A lone arginine is the only positively charged side chain in this binding site, which is otherwise rich in aromatic rings, aliphatic side chains and glutamines. The target is a phage protein, or possibly one domain of it, and the binder is a 66-residue helical minibinder.

Target sequence: MVIPGANLLRMAFGVIGTQIVRYRKFEQRVKNDQAQYVSMFGEPFDLAASVQRVRRDQYAQFNLEFQRNYVMIFANFDMVDLDRNMAGDQFLWTGRVFQLESQGSWFYQDGWGVCLAVDIGAAKLTDDGKPTF

Starting binder sequence: HMTREELKALTRELMVLFKEMGEEGMKQYILLDWIQNNIDGLSEEKVAGLQPIVEAAEQQYKEANQ

Predicted complex (target, then binder):
């Protein structure tokens, strides 16, 4: 018998495990000298998470664009900043940059969260070939 | 203790139930879907380790729908 409201993800991480993703928090968009908006991020850090591709048969359920590639990211970390009315955090996975979507994100509650993210392009590489921002 | 197939069946049943709750059950639905996608790749020992988690989700459903 288990207690309602248990941190199910933490329990599941003990069995299935996690992986480390390189993650950065969206902080703000600023206007540069050329009247262009650029996104500013905090310093990247390692986050223990699990990332899973959204199956194509779930795209209609989540109202997703069929020409794009989506994943779910699971973590004991607050990945959504609702005060900014924009999800813009990014993480690296499988050599790609993923950006969180504000719709379809299930924020940090009961000690864990899950967010939908979309592939926005190839990650940059370090001199030794390691994916980076 | 449940077999792998019994646990998969319970998990799928709970996924239907949480999906029917709409937004209120979506986190549990997605977690159970994640478990379901991983369960066939796990050893029998690890499958047994999933049983308390699925049972905790079942209890959360029962508490939410009293």
């Amino acid at each position: 018998m288990v207690i309602p409201g248990a941190n199910l993800l933490r329990m599941a991480f003990g069995v299935i495990g996690t992986q480390i993703v390189r993650y950065r928090k969206f902080e703000q968009r600023v206007k540069n000298d050329q009247a262009q908006y650029v996104s500013m991020f905090g310093e990247p850090f390692d986050l223990a998470a699990s990332v899973q591709r959204v199956r194509r048969d779930q795209y209609a359920q989540f109202n997703l664009e069929f020409q794009r590639n989506y994943v779910m990211i699971f973590a004991n970390f607050d990945m959504v900043d609702l005060d900014r009315n924009m999800a813009g955090d990014q993480f690296l996975w499988t050599g790609r940059v993923f950006q969180l979507e504000s719709q379809g994100s299930w924020f940090y509650q009961d000690g864990w969260g899950v967010c939908l993210a979309v592939d926005i392009g190839a990650a940059k590489l370090t001199d030794d070939g390691k994916p980076t921002f | 203790h449940m077999t792998r197939e019994e646990l998969k069946a319970l998990t799928r049943e709970l996924m239907v139930l949480f999906k029917e709750m709409g937004e209120e059950g979506m986190k549990q639905y997605i977690l159970l879907d994640w478990i379901q996608n991983n369960i066939d790749g796990l050893s029998e020992e690890k499958v047994a380790g999933l049983q308390p988690i699925v049972e905790a989700a079942e209890q959360q459903y029962k508490e939410a729908n009293q």

Every structure here is predicted, and every binding outcome is computed from those structures rather than measured. In the starting model, the binder's second helix lies across the target's strands and neighbouring helices, while its third helix runs along the target's N-terminal region. Each trial mutates the working design, meaning the best one so far.

## Trial 1: K27N/I30F/E63L

On binder helix 2, Lys27 rests against the target's Trp106 and Trp112 and hydrogen-bonds to the backbone of Gln109 and Trp112. Binder Ile30 sits among the target's Phe62, Met72, Phe74, Trp106 and Val114, while Glu63, on binder helix 3, has no lasting contact. Predicted binding is greatly improved over the start, and all three mutations enter the working design.

The new Asn27 bonds to the backbone of target Phe107, Phe30 keeps isoleucine's neighbours, and Leu63 grazes target Pro4. The ring may fill the hydrophobic patch better, and asparagine may suit the nearby backbone, but no single mutation can take the credit.

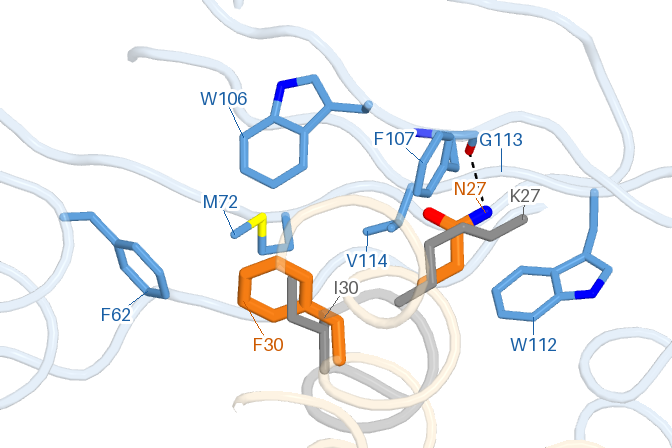
K27N/I30F near target Phe62, Met72, Phe107 and Trp112, with old side chains in gray, new ones in orange and target residues in blue. Only one of the repeated predictions is pictured each time, with dashes for its possible hydrogen bonds; the text follows the consensus of the predictions, so the two can differ.

## Trial 2: M26W/L63F

Met26, on binder helix 2, only brushes target Phe62, much as binder Leu63 brushes target Pro4. With the working design as the baseline, the pair raises predicted affinity, and both mutations are kept.

Trp26 now lies against the target's Phe62, Met72 and Gln103 and hydrogen-bonds to the backbone of Val114. Binder Phe63 covers target Ile3 and Pro4. Both rings turn marginal contacts into fuller packing, so either could explain the gain.

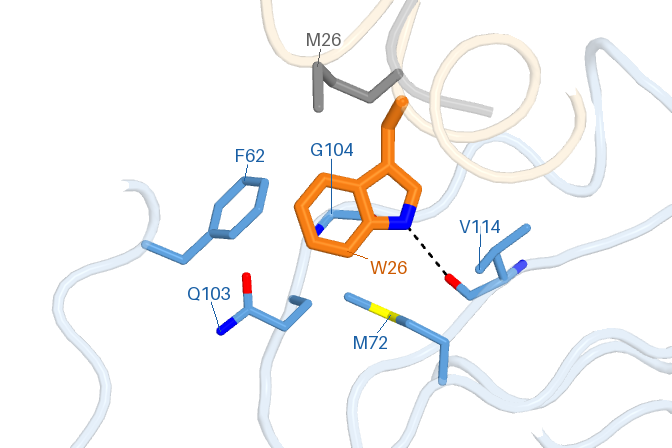
M26W with target Phe62, Met72, Gln103 and Val114.

## Trial 3: N27Q/L31W

Binder Asn27 now hydrogen-bonds to target Asp110 and the backbone of Trp112 and Val114. One turn along, binder Leu31 nestles against target Leu8, Leu9 and Trp112. These mutations are predicted to weaken binding sharply and are dropped.

Gln27 bonds to the target backbone at Gln109 and Trp112, giving up Asp110 and Val114, while Trp31 adds target Ala12. The longer amide may be out of register, or the indole too bulky.

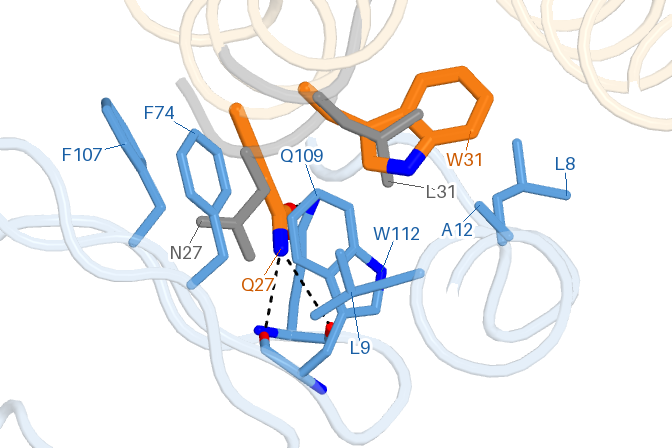
N27Q/L31W with target Leu8, Leu9, Ala12, Gln109 and Trp112.

## Trial 4: A57L

Ala57, on binder helix 3, makes glancing contact with target Leu8. Relative to the working design, A57L weakens the modelled association, so alanine stays.

Leucine does pack against target Leu8, but binder Gln60 loses both that residue and its hydrogen bond to the backbone of target Ala6. The extra bulk seems to displace a useful neighbour.

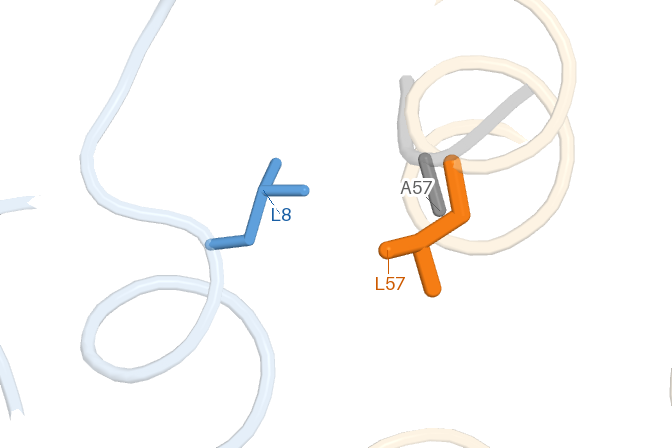
A57L beside target Leu8.

## Trial 5: K19E

Lys19 reaches from binder helix 1 to lie against target Gln61. The binder carrying K19E shows a loss of predicted affinity and is set aside.

Glu19 forms a hydrogen bond to the same glutamine, so the contacts do not explain the loss. The added negative charge may be unfavorable here.

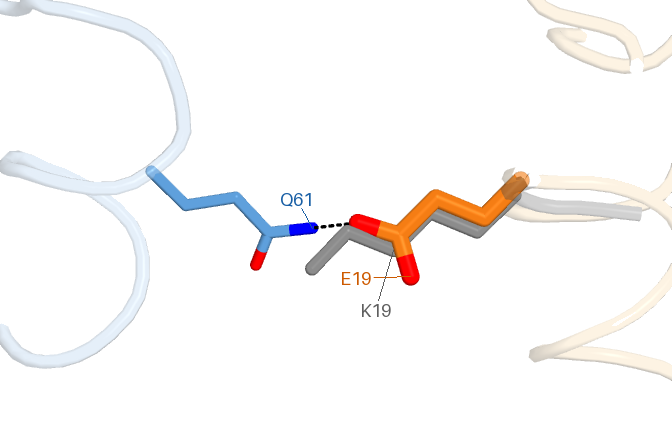
K19E beside target Gln61.

## Trial 6: D33Y

Asp33, on binder helix 2, forms a salt bridge with the site's lone arginine, Arg55, and a hydrogen bond with target Gln58. Computed binding is much weaker with D33Y, and aspartate remains.

Tyr33 still bonds to target Gln58 and adds packing against Phe62 and Met72, but the salt bridge is gone. More hydrophobic contact apparently cannot pay for the lost charge pair.

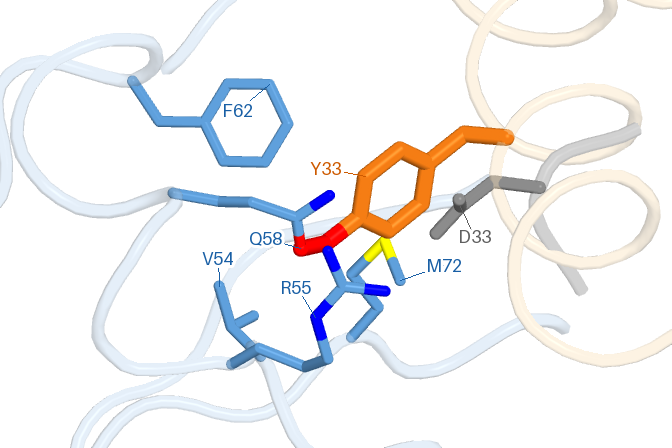
D33Y with target Arg55, Gln58, Phe62 and Met72.

## Trial 7: Y29F/K46F

Tyr29, on binder helix 2, skims the target's Gln58, Gln61 and Phe62. Lys46, on binder helix 3, leans on target Val15 and bonds to its backbone. Against the working design, the pair lowers predicted affinity steeply and is discarded.

The variant cannot be placed reliably on the target, so its contacts are unknown. A phenylalanine side chain cannot donate lysine's hydrogen bond, which is one possible cause, though neither mutation is tested alone.

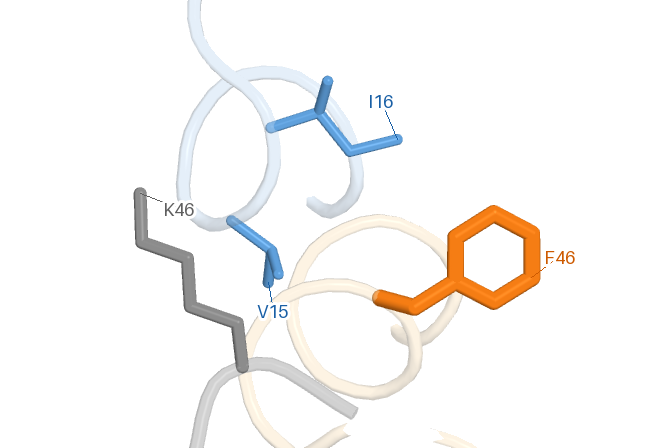
K46F near target Val15 and Ile16, with the variant laid onto the earlier design's pose.

## Trial 8: W34F/Q36K

Trp34, on binder helix 2, spans the target's Leu9, Ala12, Phe13, Ile16, Ser50, Gln52 and Phe74. Binder Gln36 has no consistent partner. Together the mutations greatly weaken predicted binding, and neither is kept.

Phe34 reaches only target Ile16, Ser50 and Gln52, and Lys36 puts a positive charge near target Arg55. An underfilled pocket and charge repulsion may both contribute.

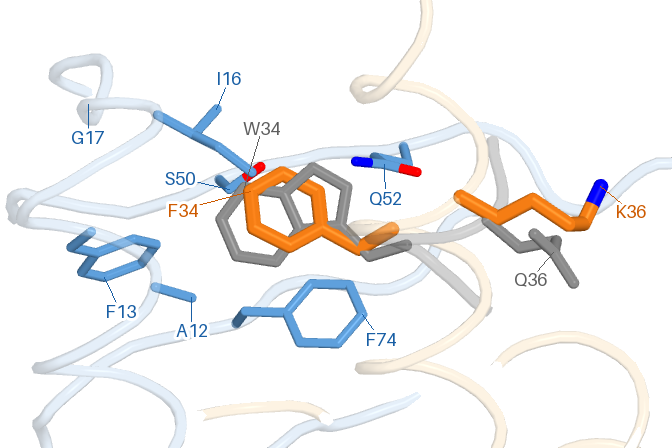
W34F/Q36K with target Phe13, Ile16, Ser50, Gln52 and Phe74.

## Trial 9: L31V/F63A

Binder Leu31 contacts target Leu8, Leu9 and Trp112, and binder Phe63 covers target Ile3 and Pro4. The pair weakens the computed association, leaving the working design as it is.

Val31 trades target Leu9 for Phe74, and Ala63 makes no lasting contact. The cost could come from lost packing at the target's N-terminus, or from valine, whose branch next to the backbone (beta-branching) suits helices less well.

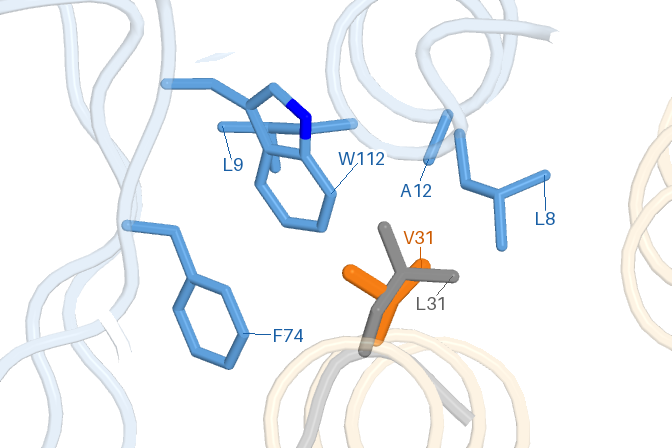
L31V with target Leu8, Leu9, Phe74 and Trp112.

## Trial 10: D33T

Binder Asp33 pairs with target Arg55 and bonds to Gln58. Compared with the working design, the threonine variant shows a large loss of expected affinity and is not retained.

Thr33 merely grazes target Gln58. A small neutral residue and a large one have now both fared badly here, which points to the negative charge as the feature that matters.

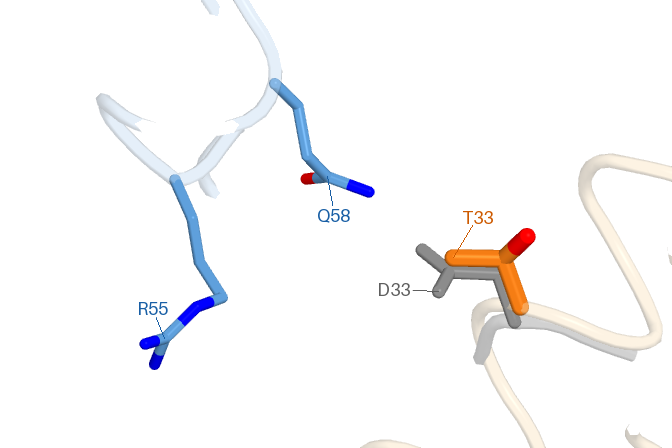
D33T with target Arg55 and Gln58.

## Trial 11: F30I/A57L

Binder Phe30 sits against target Phe62, Met72, Phe74 and Val114, while binder Ala57 just reaches target Leu8. The prediction is weaker binding, so both original residues stay.

The binder shifts on the target. Ile30 loses target Phe62 and Met72 while picking up Trp106, Leu57 meets target Leu8, and binder Asn27 loses its bonds to the target backbone. Since A57L is unfavorable alone, the share due to F30I is unclear.

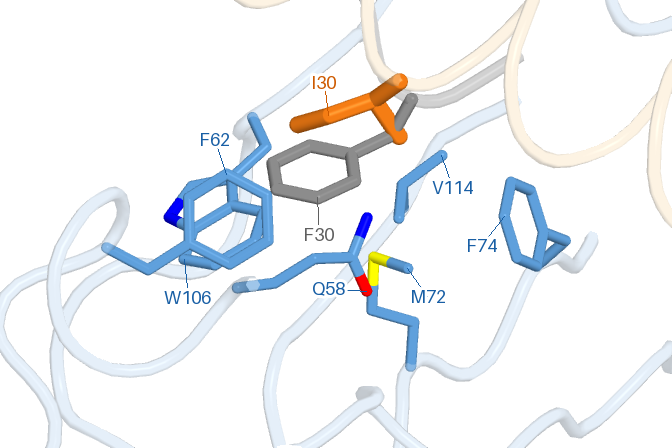
F30I with target Phe62, Met72, Phe74, Trp106 and Val114.

## Trial 12: K19A/Y29L/F30N

Binder Lys19 and Tyr29 both lie by target Gln61, and binder Phe30 occupies the hydrophobic patch around target Phe74. This combination keeps predicted affinity at about baseline, and the working design is unchanged.

Ala19 and Leu29 have no steady partners, while Asn30 still contacts target Met72, Phe74 and Val114. Elsewhere, binder Trp26 gains target Leu116, and binder Glu24 gains a backbone hydrogen bond with target Gln109. These additions may offset the losses, but in this combination a ring at position 30 is dispensable.

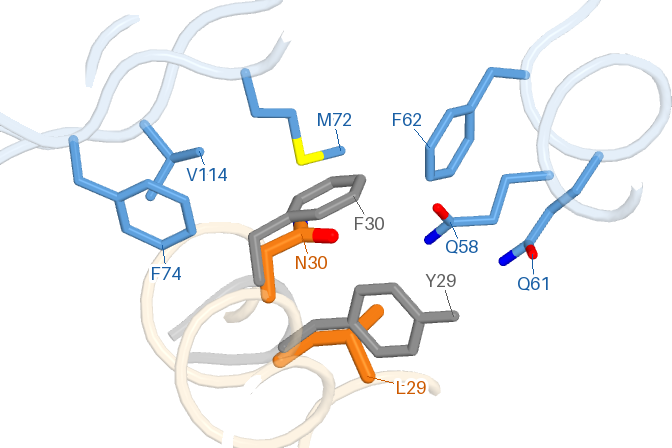
Y29L/F30N with target Gln61, Phe62, Met72, Phe74 and Val114.

## Trial 13: E23M/N27R/A57V

Glu23, on binder helix 2, has a backbone hydrogen bond with target Trp106. Binder Asn27 bonds to target Asp110, Trp112 and Val114, and binder Ala57 lightly touches target Leu8. The three mutations weaken modelled binding and are dropped.

Met23 packs against target Trp106, Val57 against target Leu8, and Arg27 forms a salt bridge with target Asp110. However, position 27 no longer bonds to target Val114, and binder Gln60 loses target Ala6, as it does with A57L alone. Those losses may outweigh the new charge pair.

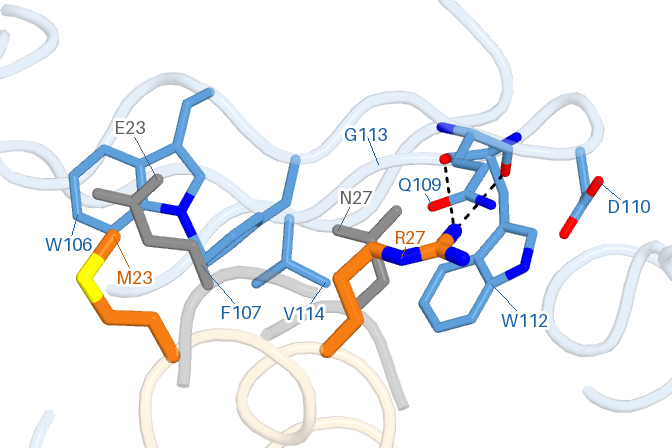
E23M/N27R with target Trp106, Phe107, Gln109, Asp110 and Trp112.

## Trial 14: L31I

Binder Leu31, tucked against target Leu8, Leu9 and Trp112, is exchanged for its isomer. Relative to the working design, this severely weakens the predicted association, and leucine stays.

No dependable binding arrangement emerges, so there are no contacts to interpret. Isoleucine is beta-branched like the valine in trial 9, suggesting that shape matters here as well as hydrophobicity.

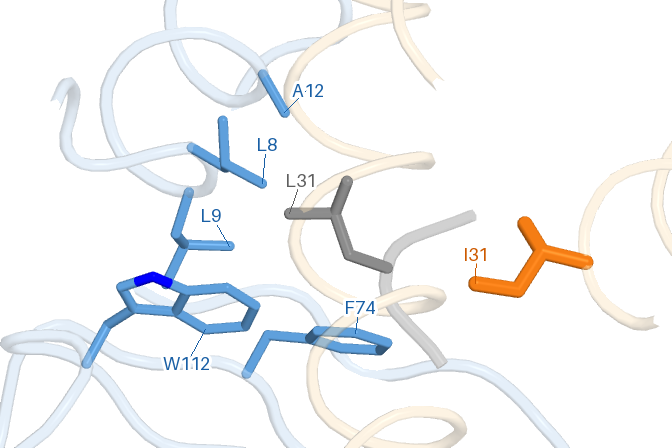
L31I near target Leu8, Leu9 and Trp112, with the variant superimposed on the earlier design's pose.

## Trial 15: W26R/F30I/F63E

Binder Trp26 and Phe30 share the target's Phe62 and Met72, and binder Phe63 rests on target Ile3 and Pro4. The variant shows a large loss of computed affinity and is discarded.

Arg26 retains the hydrogen bond to the backbone of target Val114 but none of tryptophan's packing. Ile30 touches only target Phe74 and Val114, and Glu63 only target Pro4. The combined loss of hydrophobic coverage is the likely cause.

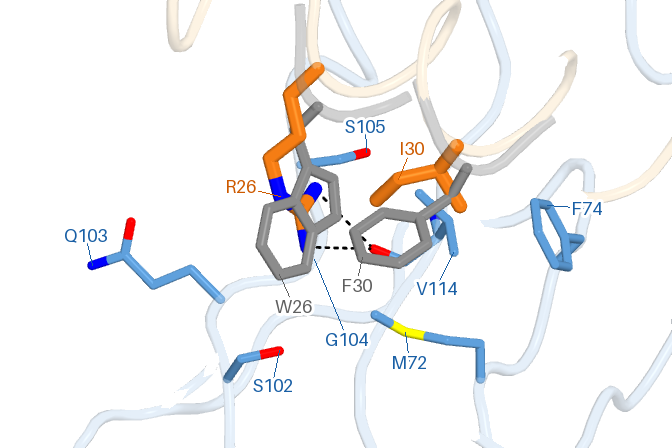
W26R/F30I with target Met72, Phe74, Gln103 and Val114.

## Trial 16: N38S

Asn38, late in binder helix 2, lies against target Ile16. Predicted binding improves with N38S, which joins the working design.

Ser38 touches the same isoleucine, and binder Lys46 stops packing against target Val15. The contacts offer no clear explanation, although a smaller side chain might fit this edge more easily.

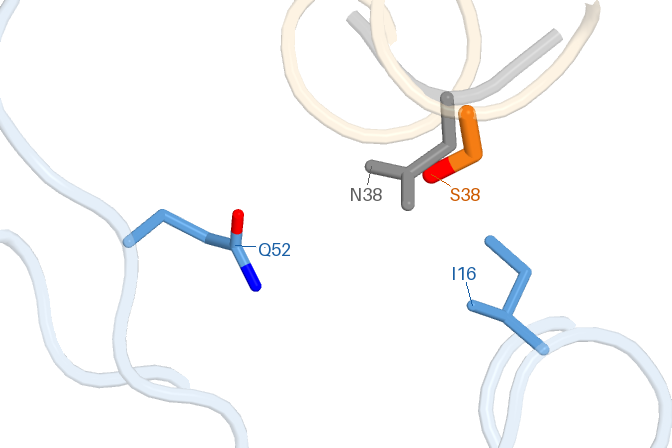
N38S with target Ile16 and Gln52.

## Trial 17: N27Y/L42Y

Binder Asn27 holds its hydrogen bonds to target Asp110, Trp112 and Val114, while Leu42, in a binder loop, grazes target Ile16. With the working design as the baseline, the pair greatly lowers predicted affinity and is not kept.

Tyr27 lies against target Phe107 and Trp112 without any of those bonds, and Tyr42 settles on target Ile16. Binder Glu23 and Glu24 also lose interactions with target Trp106. Disruption of the polar network is a plausible cause, though L42Y may contribute.

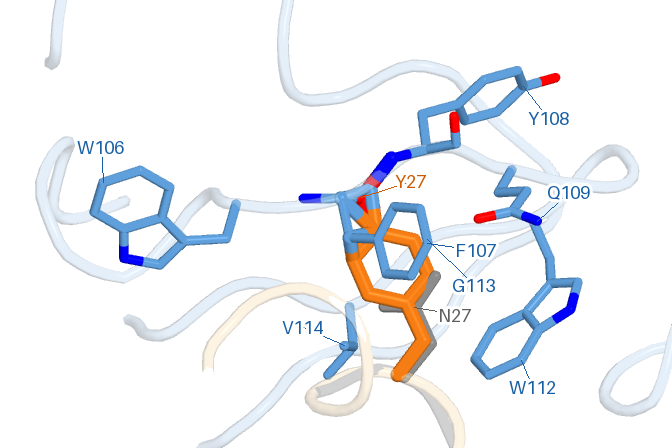
N27Y with target Trp106, Phe107, Trp112 and Val114.

## Trial 18: N27K/F30I

These mutations restore two starting residues, replacing binder Asn27, bonded to target Asp110 and the nearby backbone, and binder Phe30, set against target Phe62, Met72, Phe74 and Val114. The reversal is predicted to weaken binding and is dropped.

Lys27 bonds to the target backbone at Phe107, Gln109 and Trp112, but no longer at Val114. Ile30 keeps only target Met72 and Phe74. The result supports Asn27 and Phe30 as a pair, perhaps because they engage the strand around target Val114 better.

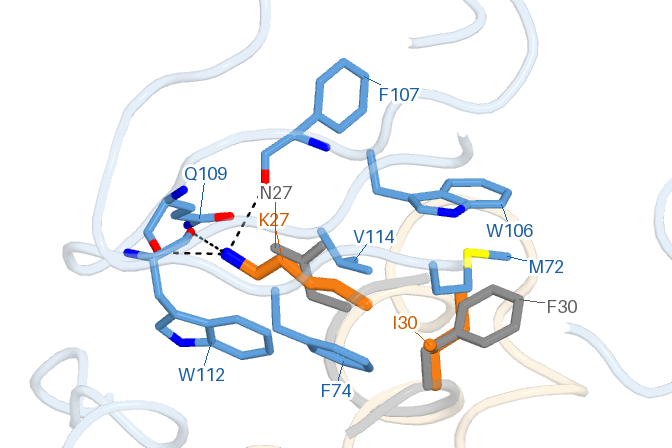
N27K/F30I with target Met72, Phe74, Phe107, Gln109, Trp112 and Val114.

## The resulting design

The best design overall comes from trial 16. It carries M26W/K27N/I30F/N38S/E63F relative to the start, has a confidently modelled interface and is predicted to bind far better.

Final binder sequence: HMTREELKALTRELMVLFKEMGEEGWNQYFLLDWIQNSIDGLSEEKVAGLQPIVEAAEQQYKFANQ

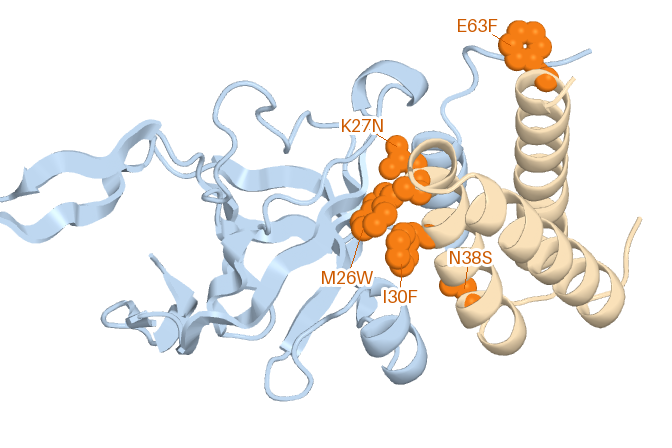
The whole final complex, with the target in pale blue, the binder in pale orange and side chains that differ from the start as orange spheres.

## What this target wants

Binder helix 2 carries most of the interface. Single mutations give the clearest lessons: the predictions favor aspartate at 33 opposite target Arg55, leucine over isoleucine at 31, and serine over asparagine at 38.

Combined mutations suggest the rest. The predictions favor tryptophan at binder positions 26 and 34 for broad packing, and a short amide, asparagine, at 27 for hydrogen bonds to target Asp110 and the nearby backbone. Phenylalanine suits position 30, where every return to isoleucine accompanies a loss, though asparagine is tolerated in one combination.

On binder helix 3, the favored design keeps Leu50 and Ile53 against the target's N-terminal helix, Lys46 and Gln60 bonded to the target backbone, a small residue at 57 and an aromatic ring at 63.

The predictions argue against a neutral residue at binder position 33, beta-branching at 31, bulk at 57 and glutamate at 19, and more tentatively against longer side chains at 27 or a positive charge at 36. Extra contacts tend not to help when they cost an existing salt bridge or well-placed hydrogen bond.